# Mutations in a minibinder against TnpV

The starting design is a 72-residue minibinder that lays two helices against the TnpV protein from Eubacteriales.

Target sequence: MMYTNVIGYQIPNLSLPKAKKTNLNRYGRMRLDYLEQNEPNLCDQMMLEGTLLPSCRKMGLDAQQMVDKTLHDLMQKAQMPDRKTNPLGWAQMCNSLKQQAEEMILPMLYEV

Starting design: TEVLKIFVRIVARMIRKAKAQLRERRRTGASGELIAETERLLAYAQPMLARLKEMLDPADVEEALEEGRHHH

Binder helix 1 mainly covers a helical patch of the target. Its V3, I6, F7, I10 and M14 meet a surface that includes target L32, M47, L48 and L53, while its R9, R13 and K17 form salt bridges with target E36 or D44. Helix 2 follows the target's N-terminal stretch, from V6 to L16.

All structures and binding outcomes here come from computational prediction, not from measurement. Each mutant is made from, and compared with, the incumbent, the best design up to that point.

## I6R

Binder I6, on helix 1, rests against target L32, D33 and E36. With arginine there, the mutant underperforms badly in silico, and the starting design stays. No reliable binding position emerges. A long, charged side chain may be hard to fit beside target L32, despite the acidic residues nearby.

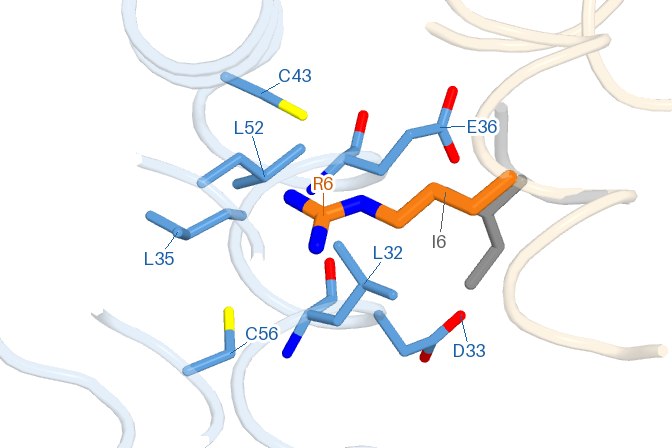
I6R laid onto the incumbent's pose, with the old side chain in gray, the new one in orange and target residues, including L32, D33 and E36, in blue. Here and below, any dashes link polar atoms that lie close in one sampled model; the text goes by what most predictions agree on, which may be fewer bonds.

## I6S

The same isoleucine, touching target L32, D33 and E36, becomes serine. This mutant comes out ahead in the prediction and becomes the incumbent.

S6 touches only target L32. Binder L4 now reaches target T22, binder M14 reaches target D44, and binder R13 trades its salt bridge with target E36 for a hydrogen bond to that residue's backbone. The small side chain may let the helix settle more favorably.

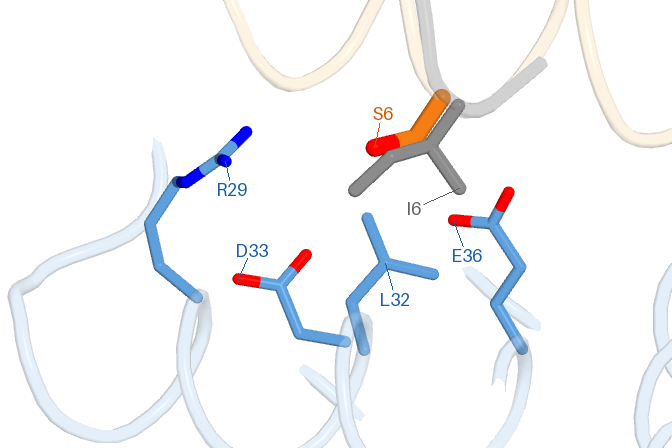
I6S beside target R29, L32, D33 and E36.

## R25W/E37W

Binder R25, on helix 1, has no lasting target contact, and binder E37, on helix 2, only grazes target I7 and G8. Changing both to tryptophan leaves the prediction about level, so neither is kept.

W25 meets target T4, and W37 lies against target Y3, V6 and I7. Binder V3 also gains target L53, and binder S6 hydrogen-bonds to target D33. These added contacts bring no evident predicted benefit.

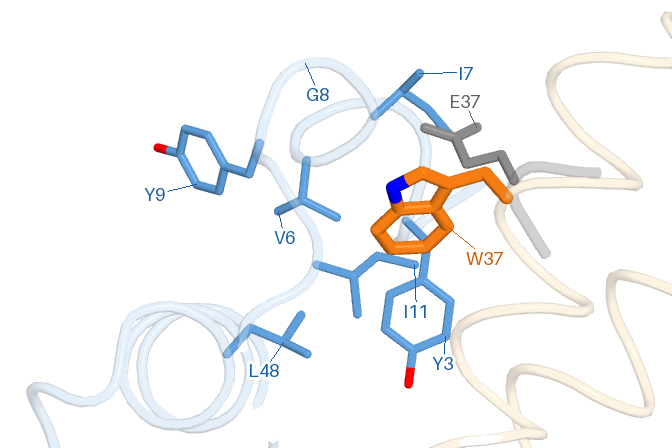
E37W among target residues including Y3, V6, I7 and G8.

## R13K

Binder R13 leans on target P40, forms a salt bridge with D44 and hydrogen-bonds to the backbone of E36. The lysine mutant comes out far behind in the prediction and is dropped. Its placement on the target is uncertain. Lysine preserves the charge, which suggests that the site depends on arginine's reach and its broad, hydrogen-bonding guanidinium group.

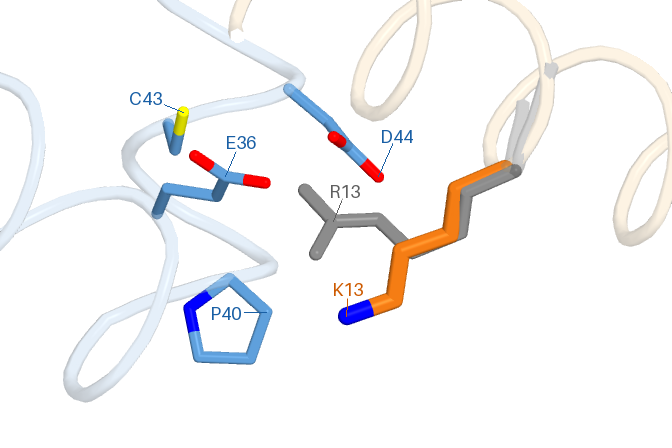
R13K overlaid on the incumbent's pose, near target E36, P40, C43 and D44.

## M48H

On helix 2, binder M48 sits against L14 and L16 of a target loop. Histidine underperforms in silico, and methionine stays. H48 touches the same leucines, so the difference may be one of fit: a rigid, polar ring probably suits them less than a flexible, nonpolar chain.

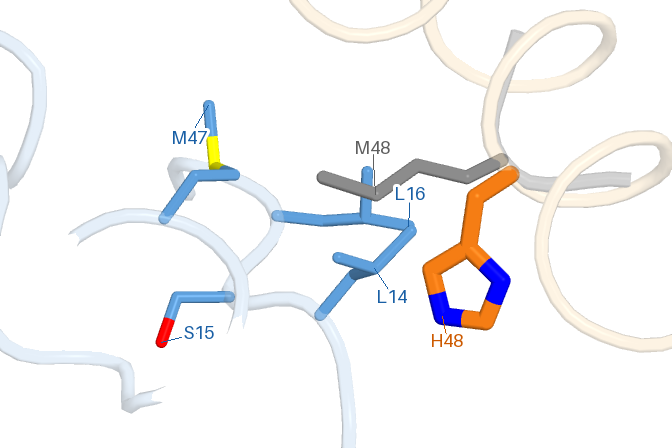
M48H with target L14, S15, L16 and M47.

## L41F

Binder L41, on helix 2, contacts target I7. Phenylalanine puts the mutant far behind in the prediction, and the incumbent holds. There is no dependable complex to inspect, though the larger, stiffer ring may disturb how helix 2 lies on the target.

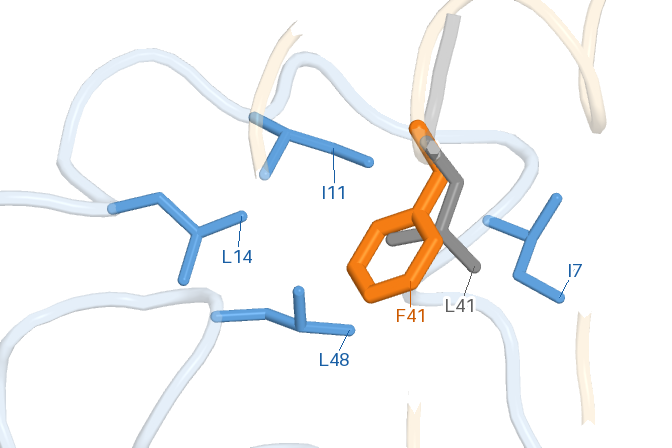
L41F superimposed on the incumbent's pose, beside target I7, I11, L14 and L48.

## M14I/R40G

Binder M14, on helix 1, touches target D44, M47 and L48, while binder R40, on helix 2, makes no consistent contact. The double mutant outperforms the incumbent in silico and replaces it.

I14 keeps the same partners, G40 stays off the interface, and binder K17 gains a hydrogen bond to target N41. Branched isoleucine may fill the site with less flexibility to lose, but its effect cannot be separated from that of the glycine.

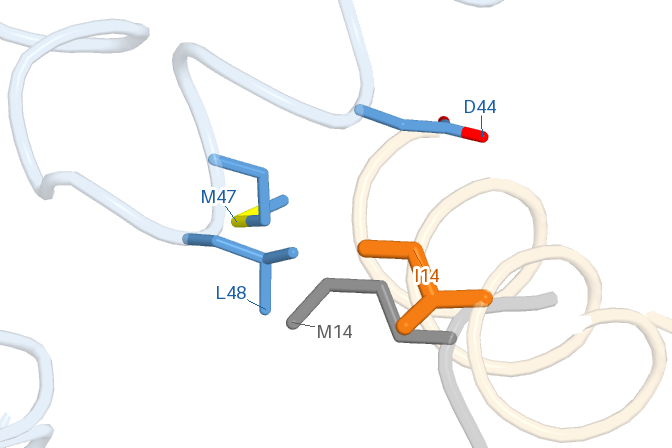
M14I against target D44, M47 and L48.

## I10H/E37I

Binder I10 nestles against target E36, C43 and M47, whereas binder E37 now has no stable partner. With histidine and isoleucine in their places, the mutant underperforms heavily in silico and is set aside. It finds no well-defined position on the target. A polar ring beside target C43 and M47 is a plausible cause, although E37I may contribute.

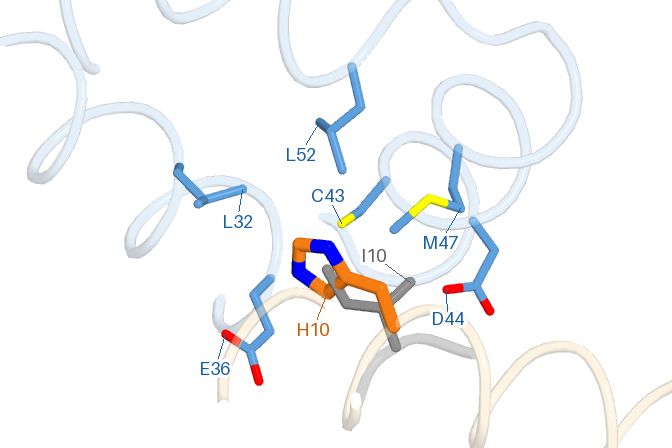
I10H laid onto the incumbent's pose, with target residues including E36, C43 and M47.

## E2D/K17T

On helix 1, binder E2 touches target R29, and binder K17 makes a hydrogen bond to target N41 and a salt bridge with target D44. Shortening them to aspartate and threonine brings the mutant out ahead in the prediction, and both mutations carry forward.

Neither new residue holds a steady contact, so the contacts do not explain the gain, and neither mutation can be credited alone.

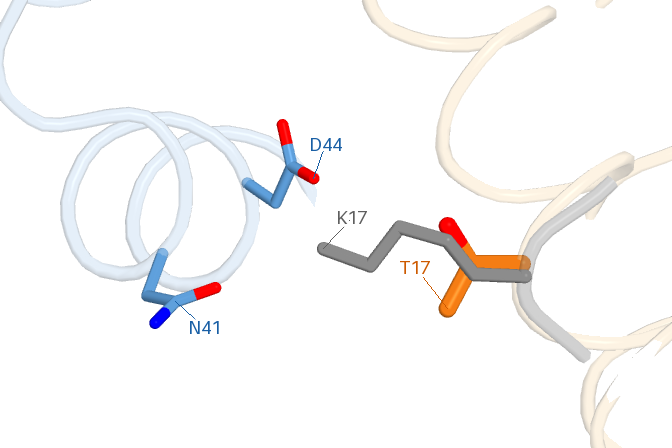
K17T near target N41 and D44.

## P47A

Binder P47 lies within helix 2 and has no regular contact with the target. The alanine mutant outperforms in silico and takes over as the incumbent.

A47 touches target L14, as binder Y44 and R51 now do, and Y44 gains a hydrogen bond to the backbone of target S15. Proline interrupts a helix's hydrogen bonding, so alanine probably allows a more regular helix that follows this loop better.

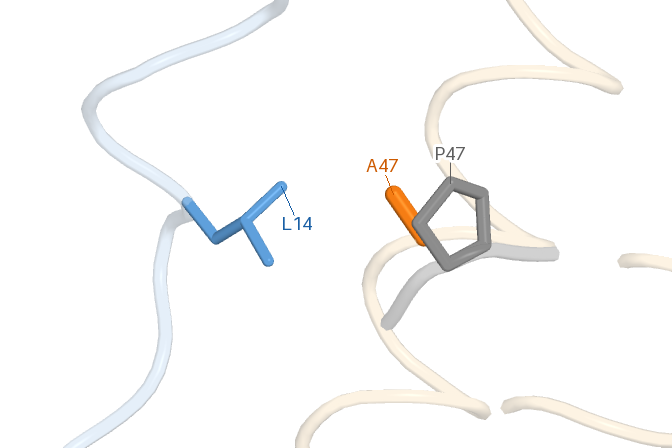
P47A next to target L14.

## F7V/R51W

Binder F7 sits among target P17, L32, M47 and L53, and binder R51 lies along target L14 and L16. The mutant with valine and tryptophan at these positions falls far behind in the prediction and is not kept. No convincing bound arrangement appears. Valine may leave the hydrophobic site underfilled, tryptophan may crowd the loop, or both.

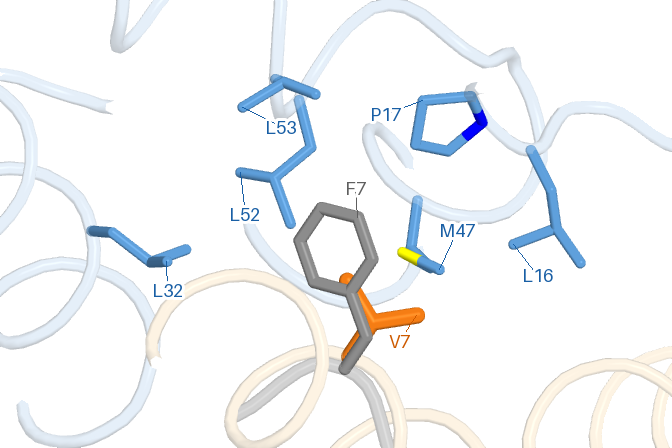
F7V overlaid on the incumbent's pose, among target residues including P17, L32, M47 and L53.

## S6N

Binder S6, which touches target L32, becomes asparagine. The mutant underperforms by a wide margin in silico, so serine remains. The complex cannot be placed with confidence. Size alone is an unlikely explanation, since the starting design accommodates isoleucine here. The site may instead disfavor polar groups that extend farther than serine's hydroxyl.

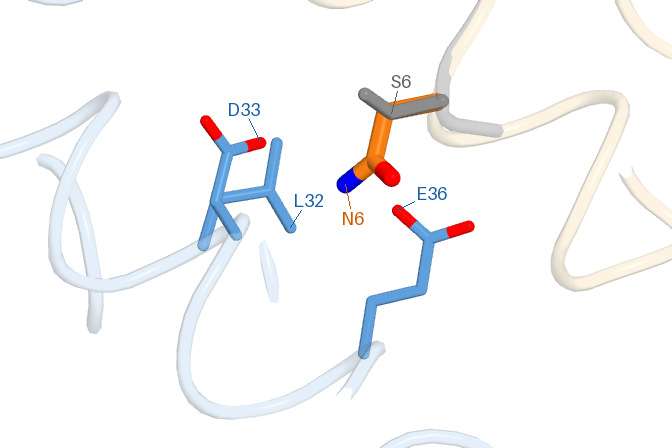
S6N on the incumbent's pose, beside target L32, D33 and E36.

## F7M/I10W

Binder F7 contacts target P17, L32, M47 and L53, and one turn along, binder I10 contacts target E36, C43, D44 and M47. Substituting methionine and tryptophan leaves the mutant far behind in the prediction, and the incumbent stands. No trustworthy pose results. Tryptophan may be too bulky for this site, though losing the ring at position 7 could matter as well.

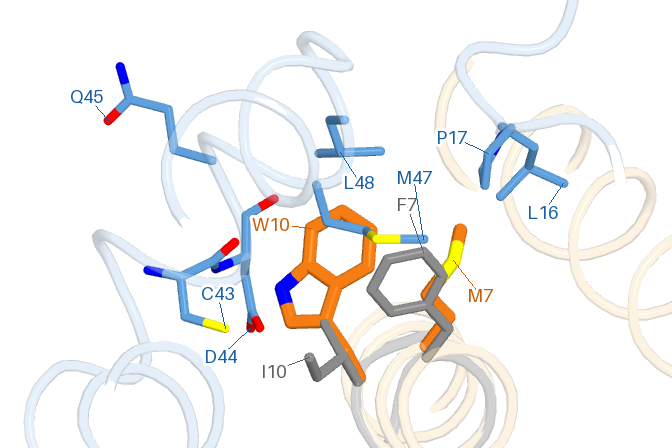
F7M/I10W laid onto the incumbent's pose, with target residues including P17, C43, D44 and M47.

## R9K/L41F

Binder R9 lies against target E36 and forms a salt bridge with it, and binder L41 now rests on target L48. This pair of mutations underperforms in silico and is discarded.

K9 only brushes target E36. F41 touches target V6 and L48, while binder Y44 loses its contact with that leucine. Either the missing salt bridge or a ring that disturbs the packing of helix 2 could be responsible.

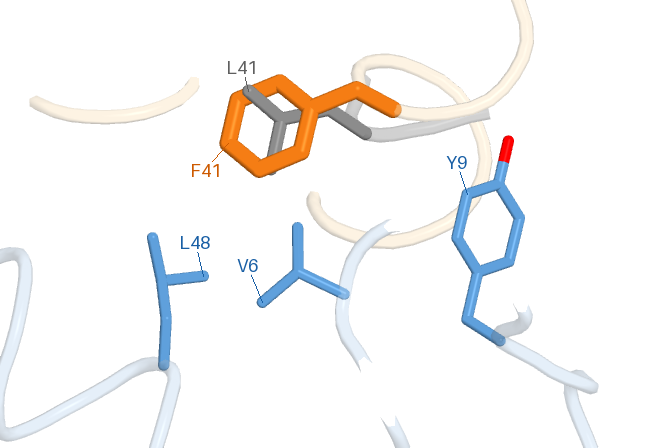
L41F with target V6, Y9 and L48.

## I10R

Arginine replaces binder I10, which is seated against target E36, C43, D44 and M47. In the prediction the mutant comes out far behind, and isoleucine is retained.

R10 still touches target C43 and M47 and forms a salt bridge with D44, but the binder shifts. Binder F7 loses target P17 and L32, and binder R9 loses its salt bridge with target E36. New contacts from binder V3, S6 and L41 to target L53, E36 and V6, respectively, do not appear to compensate. The position seems to need a compact, nonpolar side chain.

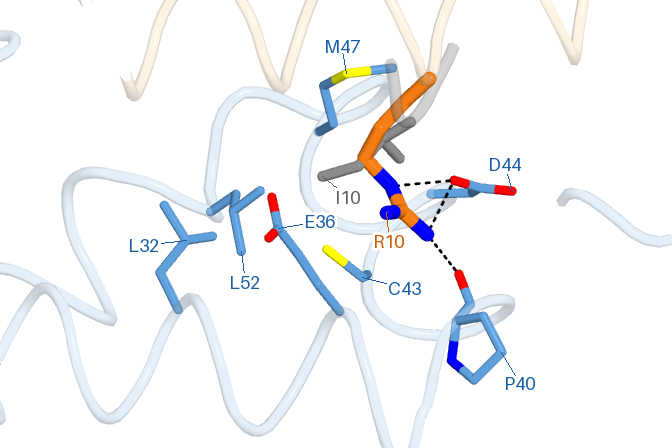
I10R among target residues including E36, C43, D44 and M47.

## L4S/R51L

Binder L4 touches target T22, and binder R51 spans target L14 and L16. With serine and leucine in their places, the mutant underperforms in silico and is not carried forward.

S4 merely skims target K20, and L51 keeps only target L14. Binder T1 gains a hydrogen bond to target D33, and binder M55 reaches target L16. However, binder F7 loses target L32, and binder Y44 loses its hydrogen bonds to target S15. Either shortened side chain could loosen the modelled fit along the loop.

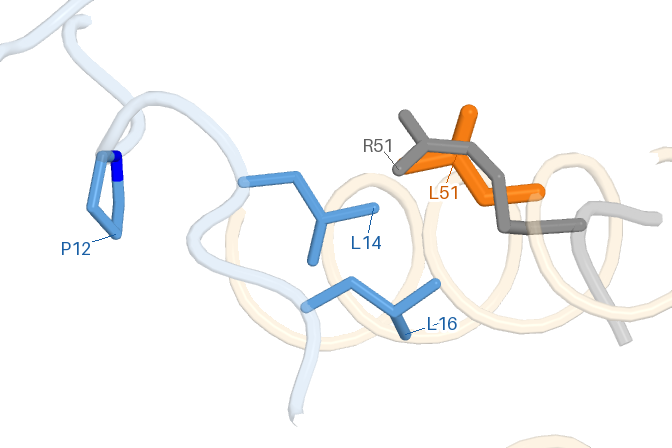
R51L beside target P12, L14 and L16.

## V8I

Binder V8, on helix 1, makes no sustained contact with the target. Isoleucine performs about the same in silico, and the incumbent is unchanged. I8 also stays clear of the target, which probably explains why the extra carbon matters little.

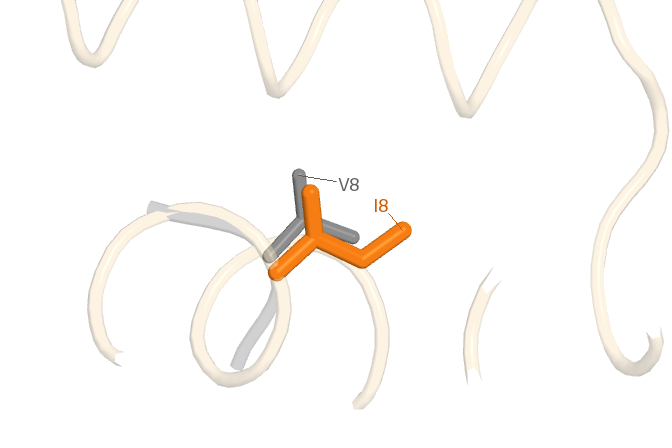
V8I, with no target residue close enough to be drawn.

## The final design

The best design of the series carries E2D/I6S/M14I/K17T/R40G/P47A. It comes out far ahead of the starting design in the prediction, and its interface is modelled with confidence.

Final sequence: TDVLKSFVRIVARIIRTAKAQLRERRRTGASGELIAETEGLLAYAQAMLARLKEMLDPADVEEALEEGRHHH

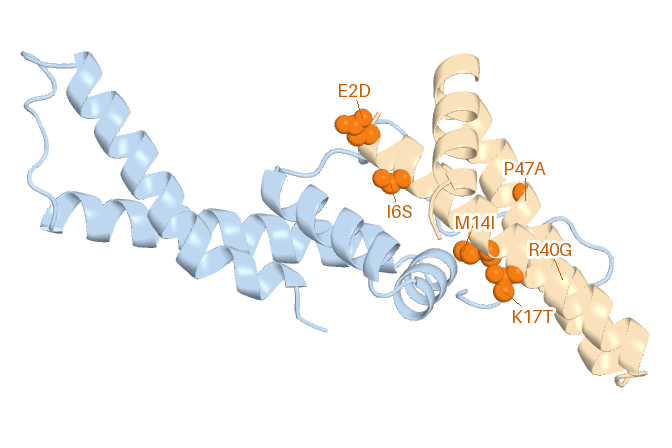
The final complex, with the target in pale blue, the binder in pale orange and the side chains that differ from the start as orange spheres.

## What TnpV wants from a binder

On helix 1, the predictions favor a hydrophobic ridge of binder F7, I10 and I14 around target M47, with binder V3 and L4 extending toward target T22. Position 10 does best with compact isoleucine. Phenylalanine appears to suit position 7, although it is only ever replaced alongside another mutation. At the edge of the ridge, serine is preferred at position 6 and arginine at position 13, where it links target D44 and the backbone of target E36. Binder R9 may help by pairing with E36, whereas the salt bridge from binder K17 appears dispensable.

On helix 2, the predictions favor close packing along target L14 to L16, with alanine at binder position 47, methionine at 48, and support from binder Y44, R51 and L52. Leucine is preferred to phenylalanine at position 41.

They disfavor longer polar side chains at binder position 6, bulky or charged ones at 10, lysine at 13, proline at 47 and histidine at 48. Extra tryptophan contacts near the target's N terminus bring no clear predicted gain.